Student: The target is a WYL domain-containing protein from unclassified Chitinophagaceae, possibly just one domain: MHLEFSRMVQFSLLVKAGNRVREFNFRKLRNPGEEQLTVNVCDERGDRILFDMHKRDGNWRIAAAGLPPWITQSEEQIRSAVEQELTRW

The starting binder is a nanobody: QVQLVESGGGLVQAGGSLRLSCAASGFLFRSHVMAWYRQAPGKEREWVAAIGRPSTLTKYADSVKGRFTISRDNAKNTVYLQMNSLKPEDTAVYYCYVEVGGDYWGQGTQVTVSA

A model of the two together, with the target as the first chain:
């Protein structure tokens, strides 16, 4: 099916994660009853780190374990940027 | 390999403007986030602005928002920082930065804003 744009959105945000500003890339999944984002970000070696975020109690939260500290410690900054971007839709 | 060369710094009176340039080479410029940092005497280096792969994806430190504009020219492999309404607290060495398998910094360009 060629018409999935109403439920599939891709966007990028710059987030200050630690002392570095990194480009986080988001894809919103087609699940209207359960809000979910697939996220990727490039690490310092050039490898892509993939993880999910879920909206729980009105807040976007990281839904993965074993992520580098510069991601997990930046959850609030990531959440704030995502929430700000999504309110513009 | 990776090289970043800043230029455009100088001495300017408060309220004035400067445009910094950073010529980049040795990596695929258009595929990387570029950033500006600054370091004032006796202070830690601080982030100023960043620009993503799309030239419209920008972010600024609160202290410079509305006064500074970051931009990039992918054809010239150059990132710019237009600094308007300069204040004495903007006095610092300004560094261009990229992360390409490691941290790479330019040599810096001095900006001095006199009262």
């Amino acid at each position: 099916m060629h018409l999935e744009f109403s439920r599939m959105v891709q966007f990028s945000l710059l987030v200050k994660a630690g002392n570095r500003v990194r480009e986080f890339n988001f894809r919103k999944l087609r699940n209207p009853g359960e809000e979910q984002l697939t996220v990727n970000v490039c690490d310092e070696r050039g490898d892509r780190i993939l993880f999910d975020m879920h909206k729980r109690d009105g807040n976007w939260r990281i839904a993965a374990a074993g992520l580098p500290p510069w991601i997990t410690q930046s959850e609030e900054q990531i959440r704030s940027a995502v929430e700000q971007e999504l309110t513009r839709w | 390999q990776v090289q970043l060369v800043e230029s455009g710094g100088g001495l300017v009176q408060a309220g004035g403007s400067l445009r910094l340039s950073c010529a980049a080479s040795g990596f695929l410029f258009r595929s990387h986030v570029m950033a500006w940092y600054r370091q004032a005497p006796g202070k830690e280096r601080e982030w100023v602005a960043a620009i993503g792969r799309p030239s419209t994806l920008t972010k600024y430190a609160d202290s410079v928002k509305g006064r500074f504009t970051i931009s990039r020219d992918n054809a010239k492999n150059t990132v710019y920082l237009q600094m308007n309404s300069l204040k004495p607290e903007d006095t610092a060495v300004y560094y261009c930065y990229v992360e390409v398998g490691g941290d790479y910094w330019g040599q810096g360009t001095q900006v001095t804003v006199s009262a």

Where do they meet?

Tutor: Mainly on the target's strands, at Ser12 to Lys16 and Arg20 to Asn25, and on a loop bearing Glu44 and Arg45. The binder's CDR2 lies against the target's Leu14, Val21 and Glu23, while CDR3 meets Arg20, Arg22 and Glu44. Numbering is sequential along each chain, with no antibody scheme. All structures and binding effects here are predictions and may be mistaken.

Student: Each candidate alters the binder and is compared with the best design so far, the parent. What does p.Gly52Tyr do in CDR2?

Tutor: Gly52 just grazes the target's Leu14 and Glu23. Tyrosine is expected to reduce affinity greatly. No reliable binding arrangement emerges, probably because the ring needs room that glycine leaves to the target.

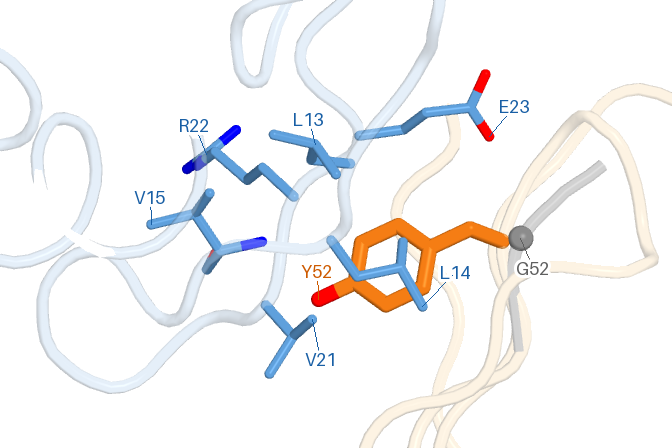
Close-up of p.Gly52Tyr laid onto the parent's pose near the target's Leu14 and Glu23, with the old side chain gray, the new one orange and target residues blue. Throughout, dashed lines are the polar contacts of just the one model drawn; the text follows the consensus of the predictions, so the two can differ.

Student: What about p.Gly52Pro + p.Leu57Phe + p.Tyr97Phe?

Tutor: Besides Gly52, this replaces Leu57, which rests against the target's Ser12, Leu13, Leu14 and Glu23, and Tyr97, which lies along Arg20 and hydrogen-bonds to it. The candidate scores far below the parent, and its placement is uncertain. Proline restricts the backbone, phenylalanine enlarges position 57, and position 97 loses its hydroxyl; any could be responsible.

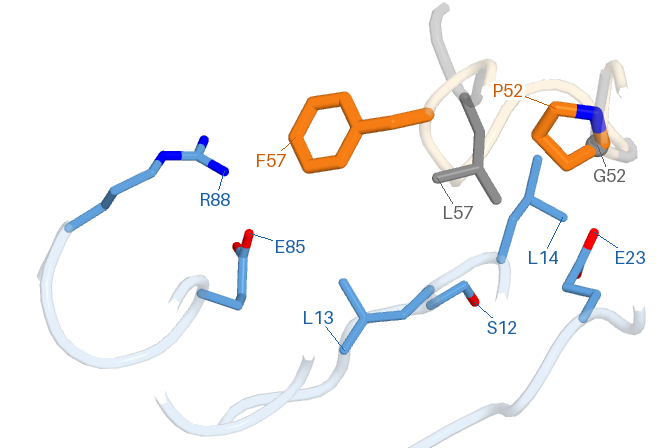
p.Leu57Phe and p.Gly52Pro laid onto the parent's pose, near the target's Ser12, Leu13, Leu14 and Glu23.

Student: And p.Glu99Arg, in CDR3?

Tutor: Glu99 forms a salt bridge with the target's Arg22, but also sits against the like-charged Glu44. With arginine, the modelled interaction gets much weaker, and the binder has no dependable position. Facing Arg22 with a positive charge probably costs more than complementing Glu44 could repay.

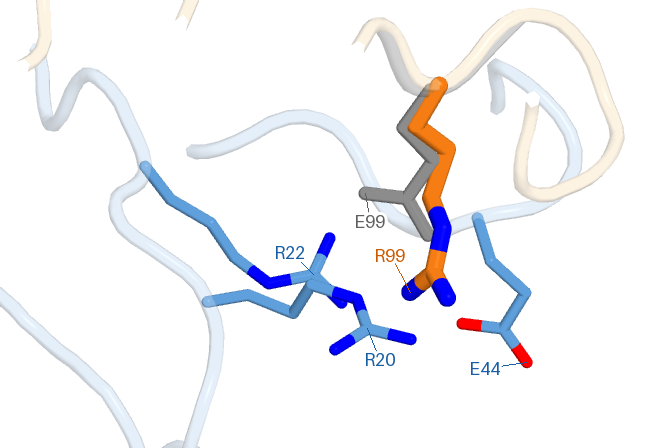
p.Glu99Arg laid onto the parent's pose, with the target's Arg20, Arg22 and Glu44.

Student: How does p.Leu57Asn fare?

Tutor: It replaces the leucine lying across the target's Ser12 to Leu14 and Glu23, and gives a poorer predicted binder. The complex is left unresolved. Asparagine is similar in size but polar, so it likely makes an inferior partner for Leu14.

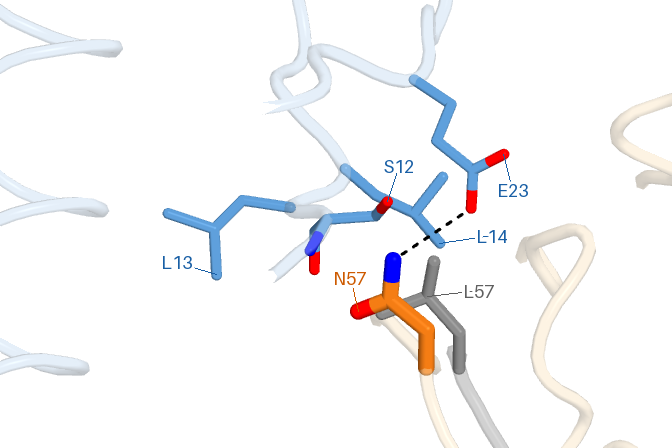
p.Leu57Asn beside the target's Ser12, Leu13, Leu14 and Glu23.

Student: And p.Leu57Ala, which stays nonpolar?

Tutor: Trimming that same leucine to a methyl group is expected to reduce affinity sharply. Again no trustworthy arrangement appears. Alanine presumably cannot reach across the patch, so size seems to matter as well as hydrophobicity.

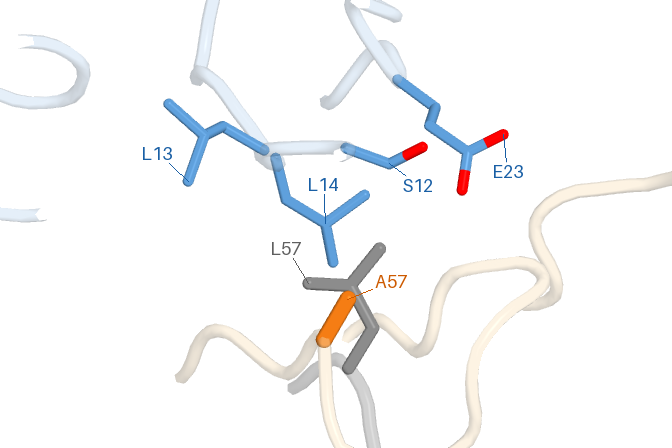
p.Leu57Ala beside the target's Ser12, Leu13, Leu14 and Glu23.

Student: What happens with p.Asp103Ser?

Tutor: Asp103, in CDR3, has a salt bridge to the target's Arg20. The candidate scores above the parent and takes its place. Ser103 only brushes Arg20, but the binder's Glu99 now pairs with that arginine as well as Arg22. The bridge may thus be replaceable, and removing an acid near the target's Glu44 may ease repulsion.

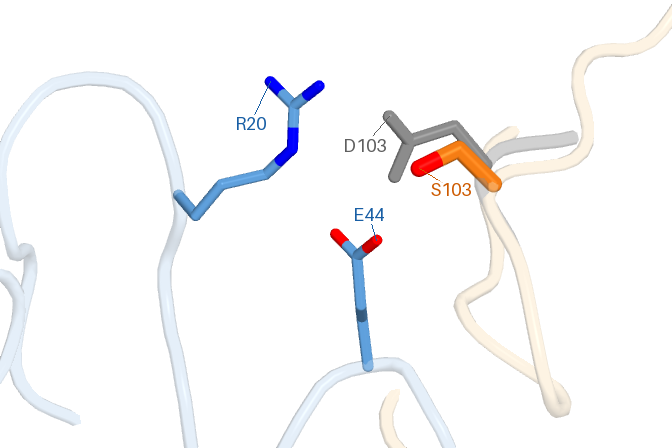
p.Asp103Ser with the target's Arg20 and Glu44.

Student: On that parent, what about p.Gly52Trp + p.Leu57Tyr + p.Glu99Arg?

Tutor: Gly52 and Leu57 border the target's Leu14 and Glu23, while Glu99 bridges Arg20 and Arg22 and touches Glu44. This is a far poorer predicted binder, with no credible docking. The charge reversal is damaging alone, and the rings may add crowding, though their share is unknown.

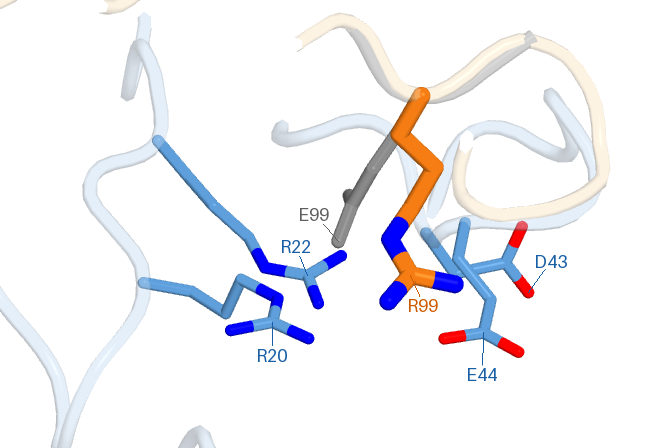
p.Glu99Arg from this candidate laid onto the parent's pose, with the target's Arg20, Arg22, Asp43 and Glu44.

Student: What does p.Gly101His do?

Tutor: Gly101 in CDR3 makes a backbone-to-backbone hydrogen bond with the target's Glu44. The modelled interaction gets stronger, so this becomes the parent. His101 hydrogen-bonds to the backbone of Arg45 instead, suggesting that this loop has room for a larger, polar partner.

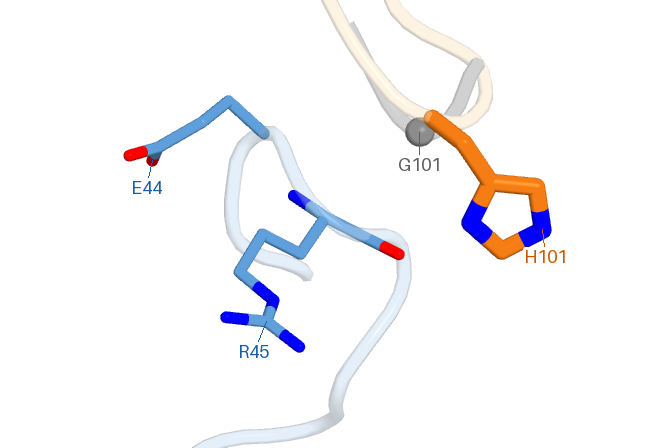
p.Gly101His with the target's Glu44 and Arg45.

Student: And p.Thr56Ser?

Tutor: Thr56 is in CDR2 but has no lasting contact with the target. The candidate scores about level with the parent, which stays. Serine makes no regular contact either, so the missing methyl probably matters little.

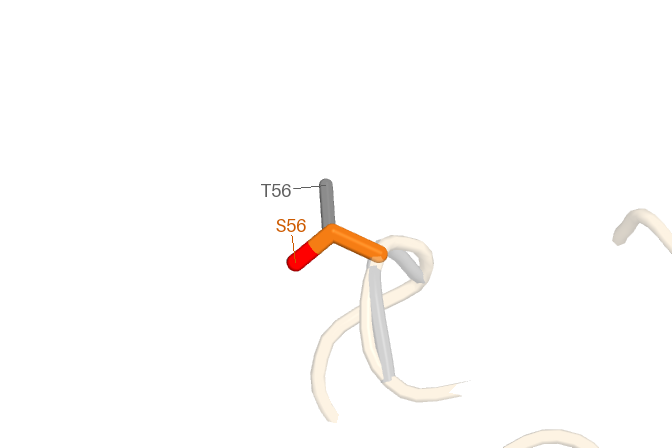
p.Thr56Ser, with no target residue close enough to be drawn.

Student: What about p.Val33Thr, in CDR1?

Tutor: Val33 leans on the target's Leu14. Threonine is expected to reduce affinity substantially. It hydrogen-bonds to Glu23, but the Leu14 contact goes. As the side chains have nearly the same shape, the likely problem is a hydroxyl where a nonpolar surface is needed.

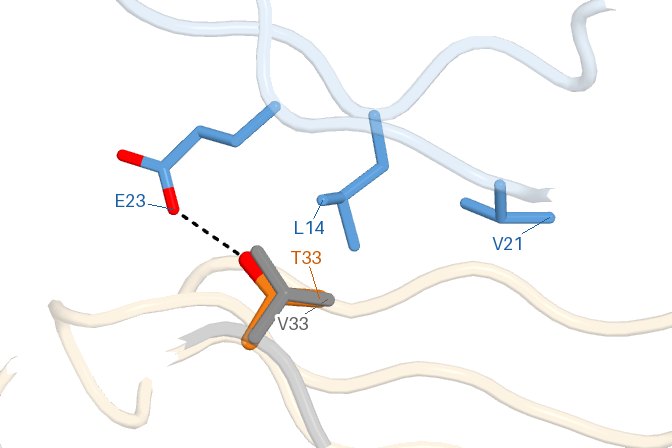
p.Val33Thr with the target's Leu14, Val21 and Glu23.

Student: How about p.Ile51Val + p.Lys59Phe + p.Tyr97Trp?

Tutor: In CDR2, Ile51 skims the target's Leu14 and Lys59 rests on it; Tyr97 holds Arg20. The modelled interaction gets far weaker, and the binder cannot be placed with confidence. Tryptophan removes the hydroxyl at 97 and both new rings add bulk, but no single substitution can be blamed.

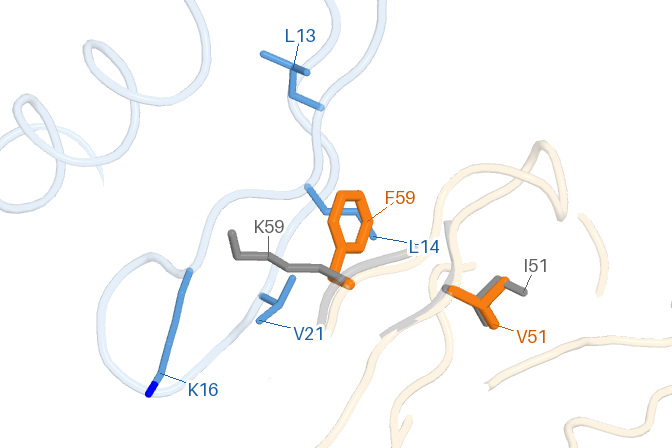
p.Lys59Phe and p.Ile51Val laid onto the parent's pose, with the target's Leu13, Leu14, Lys16 and Val21.

Student: And p.Arg30Ser + p.Met34Ile + p.Pro54Ala?

Tutor: Arg30 and Met34 in CDR1 make no consistent target contact, and Pro54 in CDR2 just reaches Glu23. The result is a better predicted binder, and all three substitutions carry forward. None of the new residues engages the target steadily, so contacts do not explain the gain.

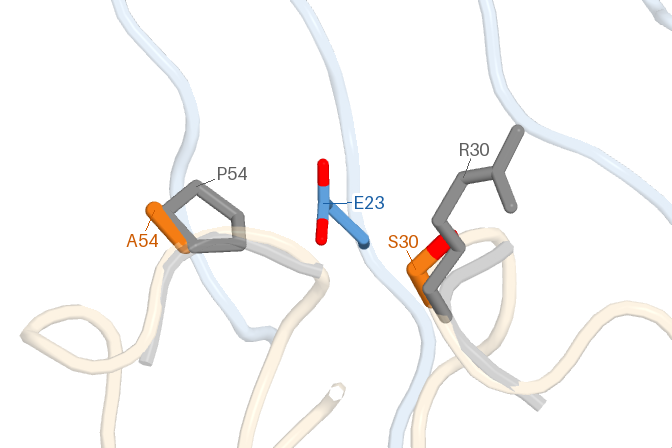
p.Pro54Ala and p.Arg30Ser, with the target's Glu23.

Student: What does p.Gly52Val do?

Tutor: It puts a modest, branched side chain where glycine skirts the target's Leu14 and Glu23. The candidate scores far below the parent and finds no convincing fit. Together with tyrosine, this suggests very little space at 52, or a backbone shape that needs glycine.

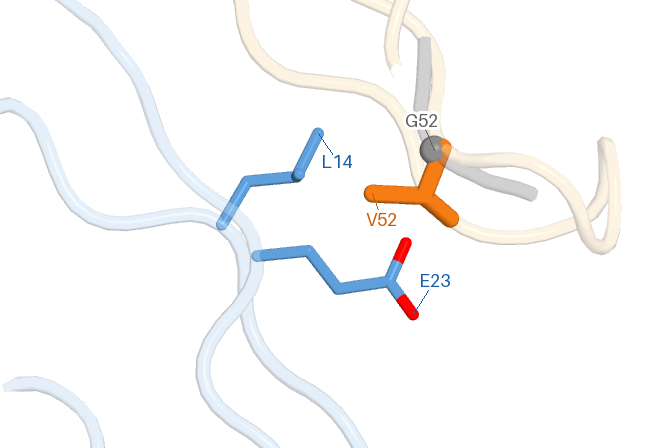
p.Gly52Val laid onto the parent's pose, with the target's Leu14 and Glu23.

Student: What about p.Leu28Thr + p.Thr56Ser + p.Lys59Leu?

Tutor: Leu28 in CDR1 and Thr56 have no persistent contacts, while Lys59 lies against the target's Leu14. The combination is expected to enhance affinity and becomes the parent. Leu59 touches Leu14, Val15 and Val21, and the binder's framework Tyr37 gains a hydrogen bond to Arg20. Thr28 and Ser56 remain uninvolved. Broader hydrophobic contact at 59 is a plausible reason, although that substitution is not isolated.

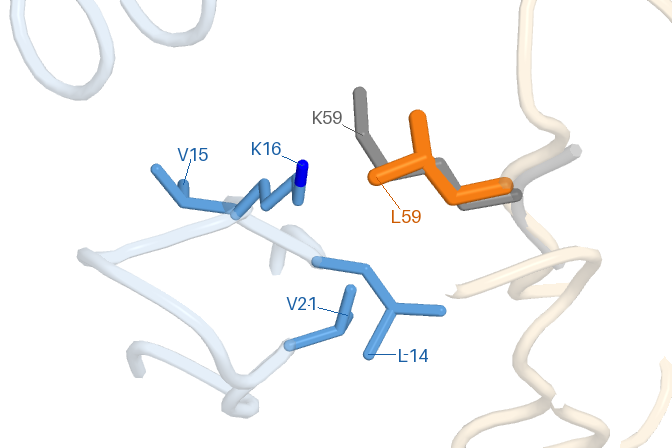
p.Lys59Leu with the target's Leu14, Val15, Lys16 and Val21.

Student: And p.Gly102Lys, in CDR3?

Tutor: Gly102 hydrogen-bonds backbone to backbone with the target's Glu44. With lysine, the modelled interaction gets much weaker. Despite its opposite charge, Lys102 hardly meets Glu44. The parent's hydrogen bonds from Ser103 to Glu44 and from Tyr37 to Arg20 also disappear. Glycine probably permits a loop shape that supports these bonds.

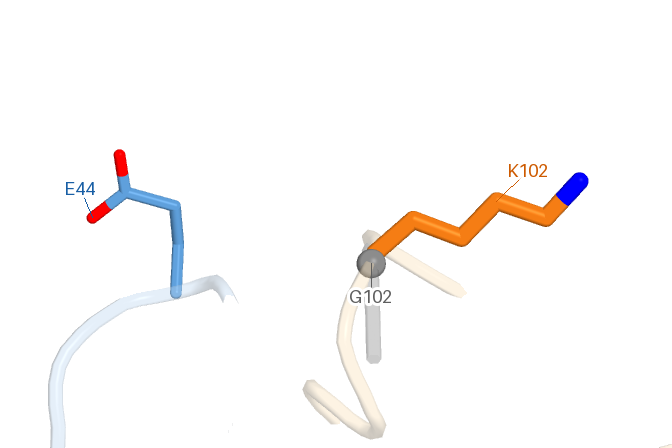
p.Gly102Lys with the target's Glu44.

Student: How does p.Leu57Trp fare?

Tutor: The leucine spanning the target's Ser12 to Leu14 and Glu23 gives way to a large ring system, making a much poorer predicted binder. Its position on the target is unsettled. Tryptophan is probably too bulky, just as alanine seems too small and asparagine too polar.

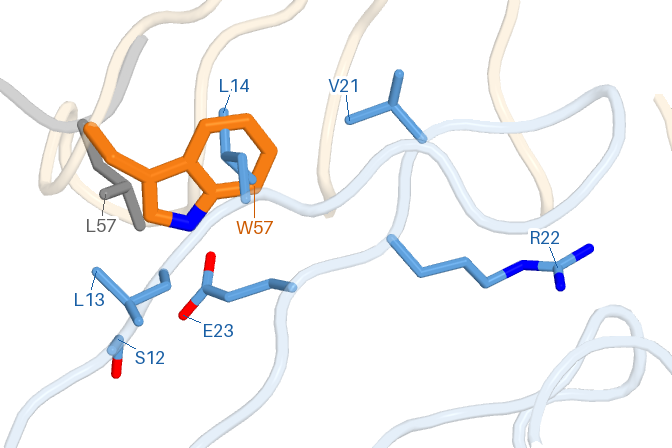
p.Leu57Trp laid onto the parent's pose, near the target's Ser12, Leu13, Leu14 and Glu23.

Student: What about p.Leu59Ile?

Tutor: Leu59 covers the target's Leu14, Val15 and Val21. Its isomer scores below the parent. Ile59 keeps Leu14 and Val21 but loses Val15, and the binder's Tyr37 no longer bonds to Arg20. Branching closer to the backbone seems to fit this surface less well.

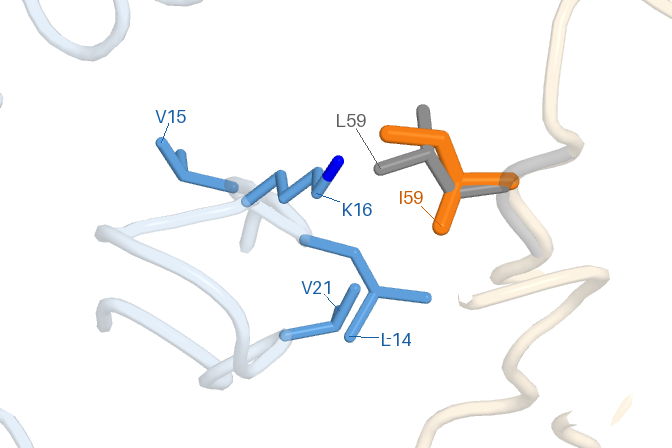
p.Leu59Ile with the target's Leu14, Val15, Lys16 and Val21.

Student: And p.Ser103Val?

Tutor: In this parent, Ser103 hydrogen-bonds to the target's Glu44. Valine is expected to reduce affinity greatly. It lacks the hydroxyl for that bond and only grazes Arg20, while the bond from Tyr37 to Arg20 is lost too. Considering aspartate as well, this position appears to suit a small, uncharged, polar residue.

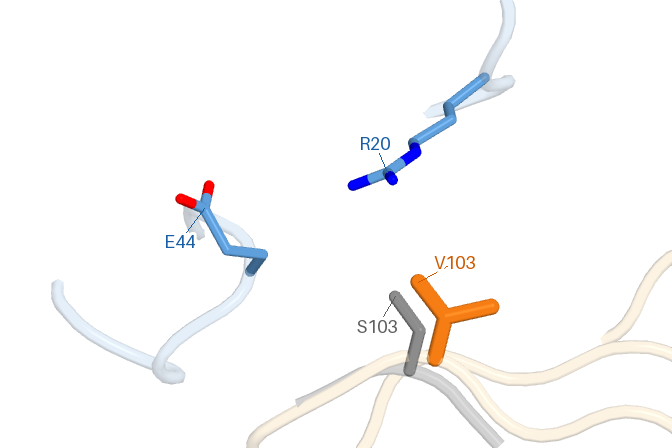
p.Ser103Val with the target's Arg20 and Glu44.

Student: Which design comes out best overall?

Tutor: The one carrying p.Leu28Thr + p.Arg30Ser + p.Met34Ile + p.Pro54Ala + p.Thr56Ser + p.Lys59Leu + p.Gly101His + p.Asp103Ser. It is a far better predicted binder than the start, with a confidently modelled interface.

Its sequence is: QVQLVESGGGLVQAGGSLRLSCAASGFTFSSHVIAWYRQAPGKEREWVAAIGRASSLTLYADSVKGRFTISRDNAKNTVYLQMNSLKPEDTAVYYCYVEVHGSYWGQGTQVTVSA

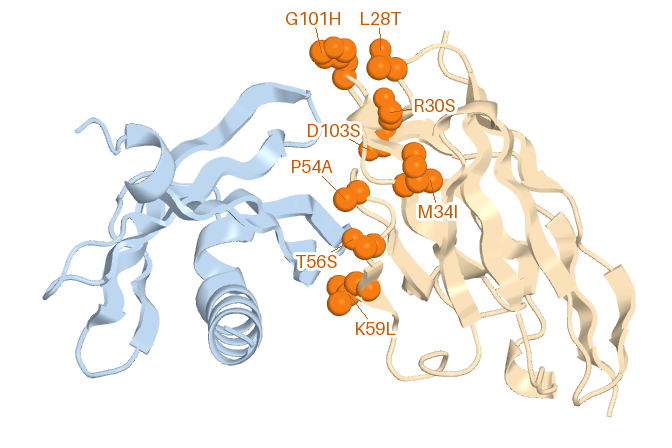
The whole final complex, with the target pale blue, the binder pale orange and side chains that differ from the start as orange spheres.

Student: So what does this target want from a binder?

Tutor: Around the target's Leu14, Val15 and Val21, the predictions favor closely fitted aliphatic side chains: the binder's Val33, Leu57 and Leu59, with glycine kept at 52. The binder's Trp47 and Ala50 also cover Val21, and Arg53 bonds to Glu23 and Asn25, though those three positions are never varied.

On the charged side, they favor the binder's acidic Glu99 opposite Arg22, with Tyr37 and Tyr97 hydrogen-bonding to Arg20. Along the target's Glu44 and Arg45, the preferred binder residues are His101, a flexible Gly102 and a small, polar Ser103.

The predictions argue against bulk at 52, polarity at 33 or 57, a much smaller or larger residue at 57, isoleucine in place of Leu59, arginine at 99, lysine at 102 and valine at 103. A new hydrogen bond or a nearby opposite charge does not appear to make up for a disturbed fit.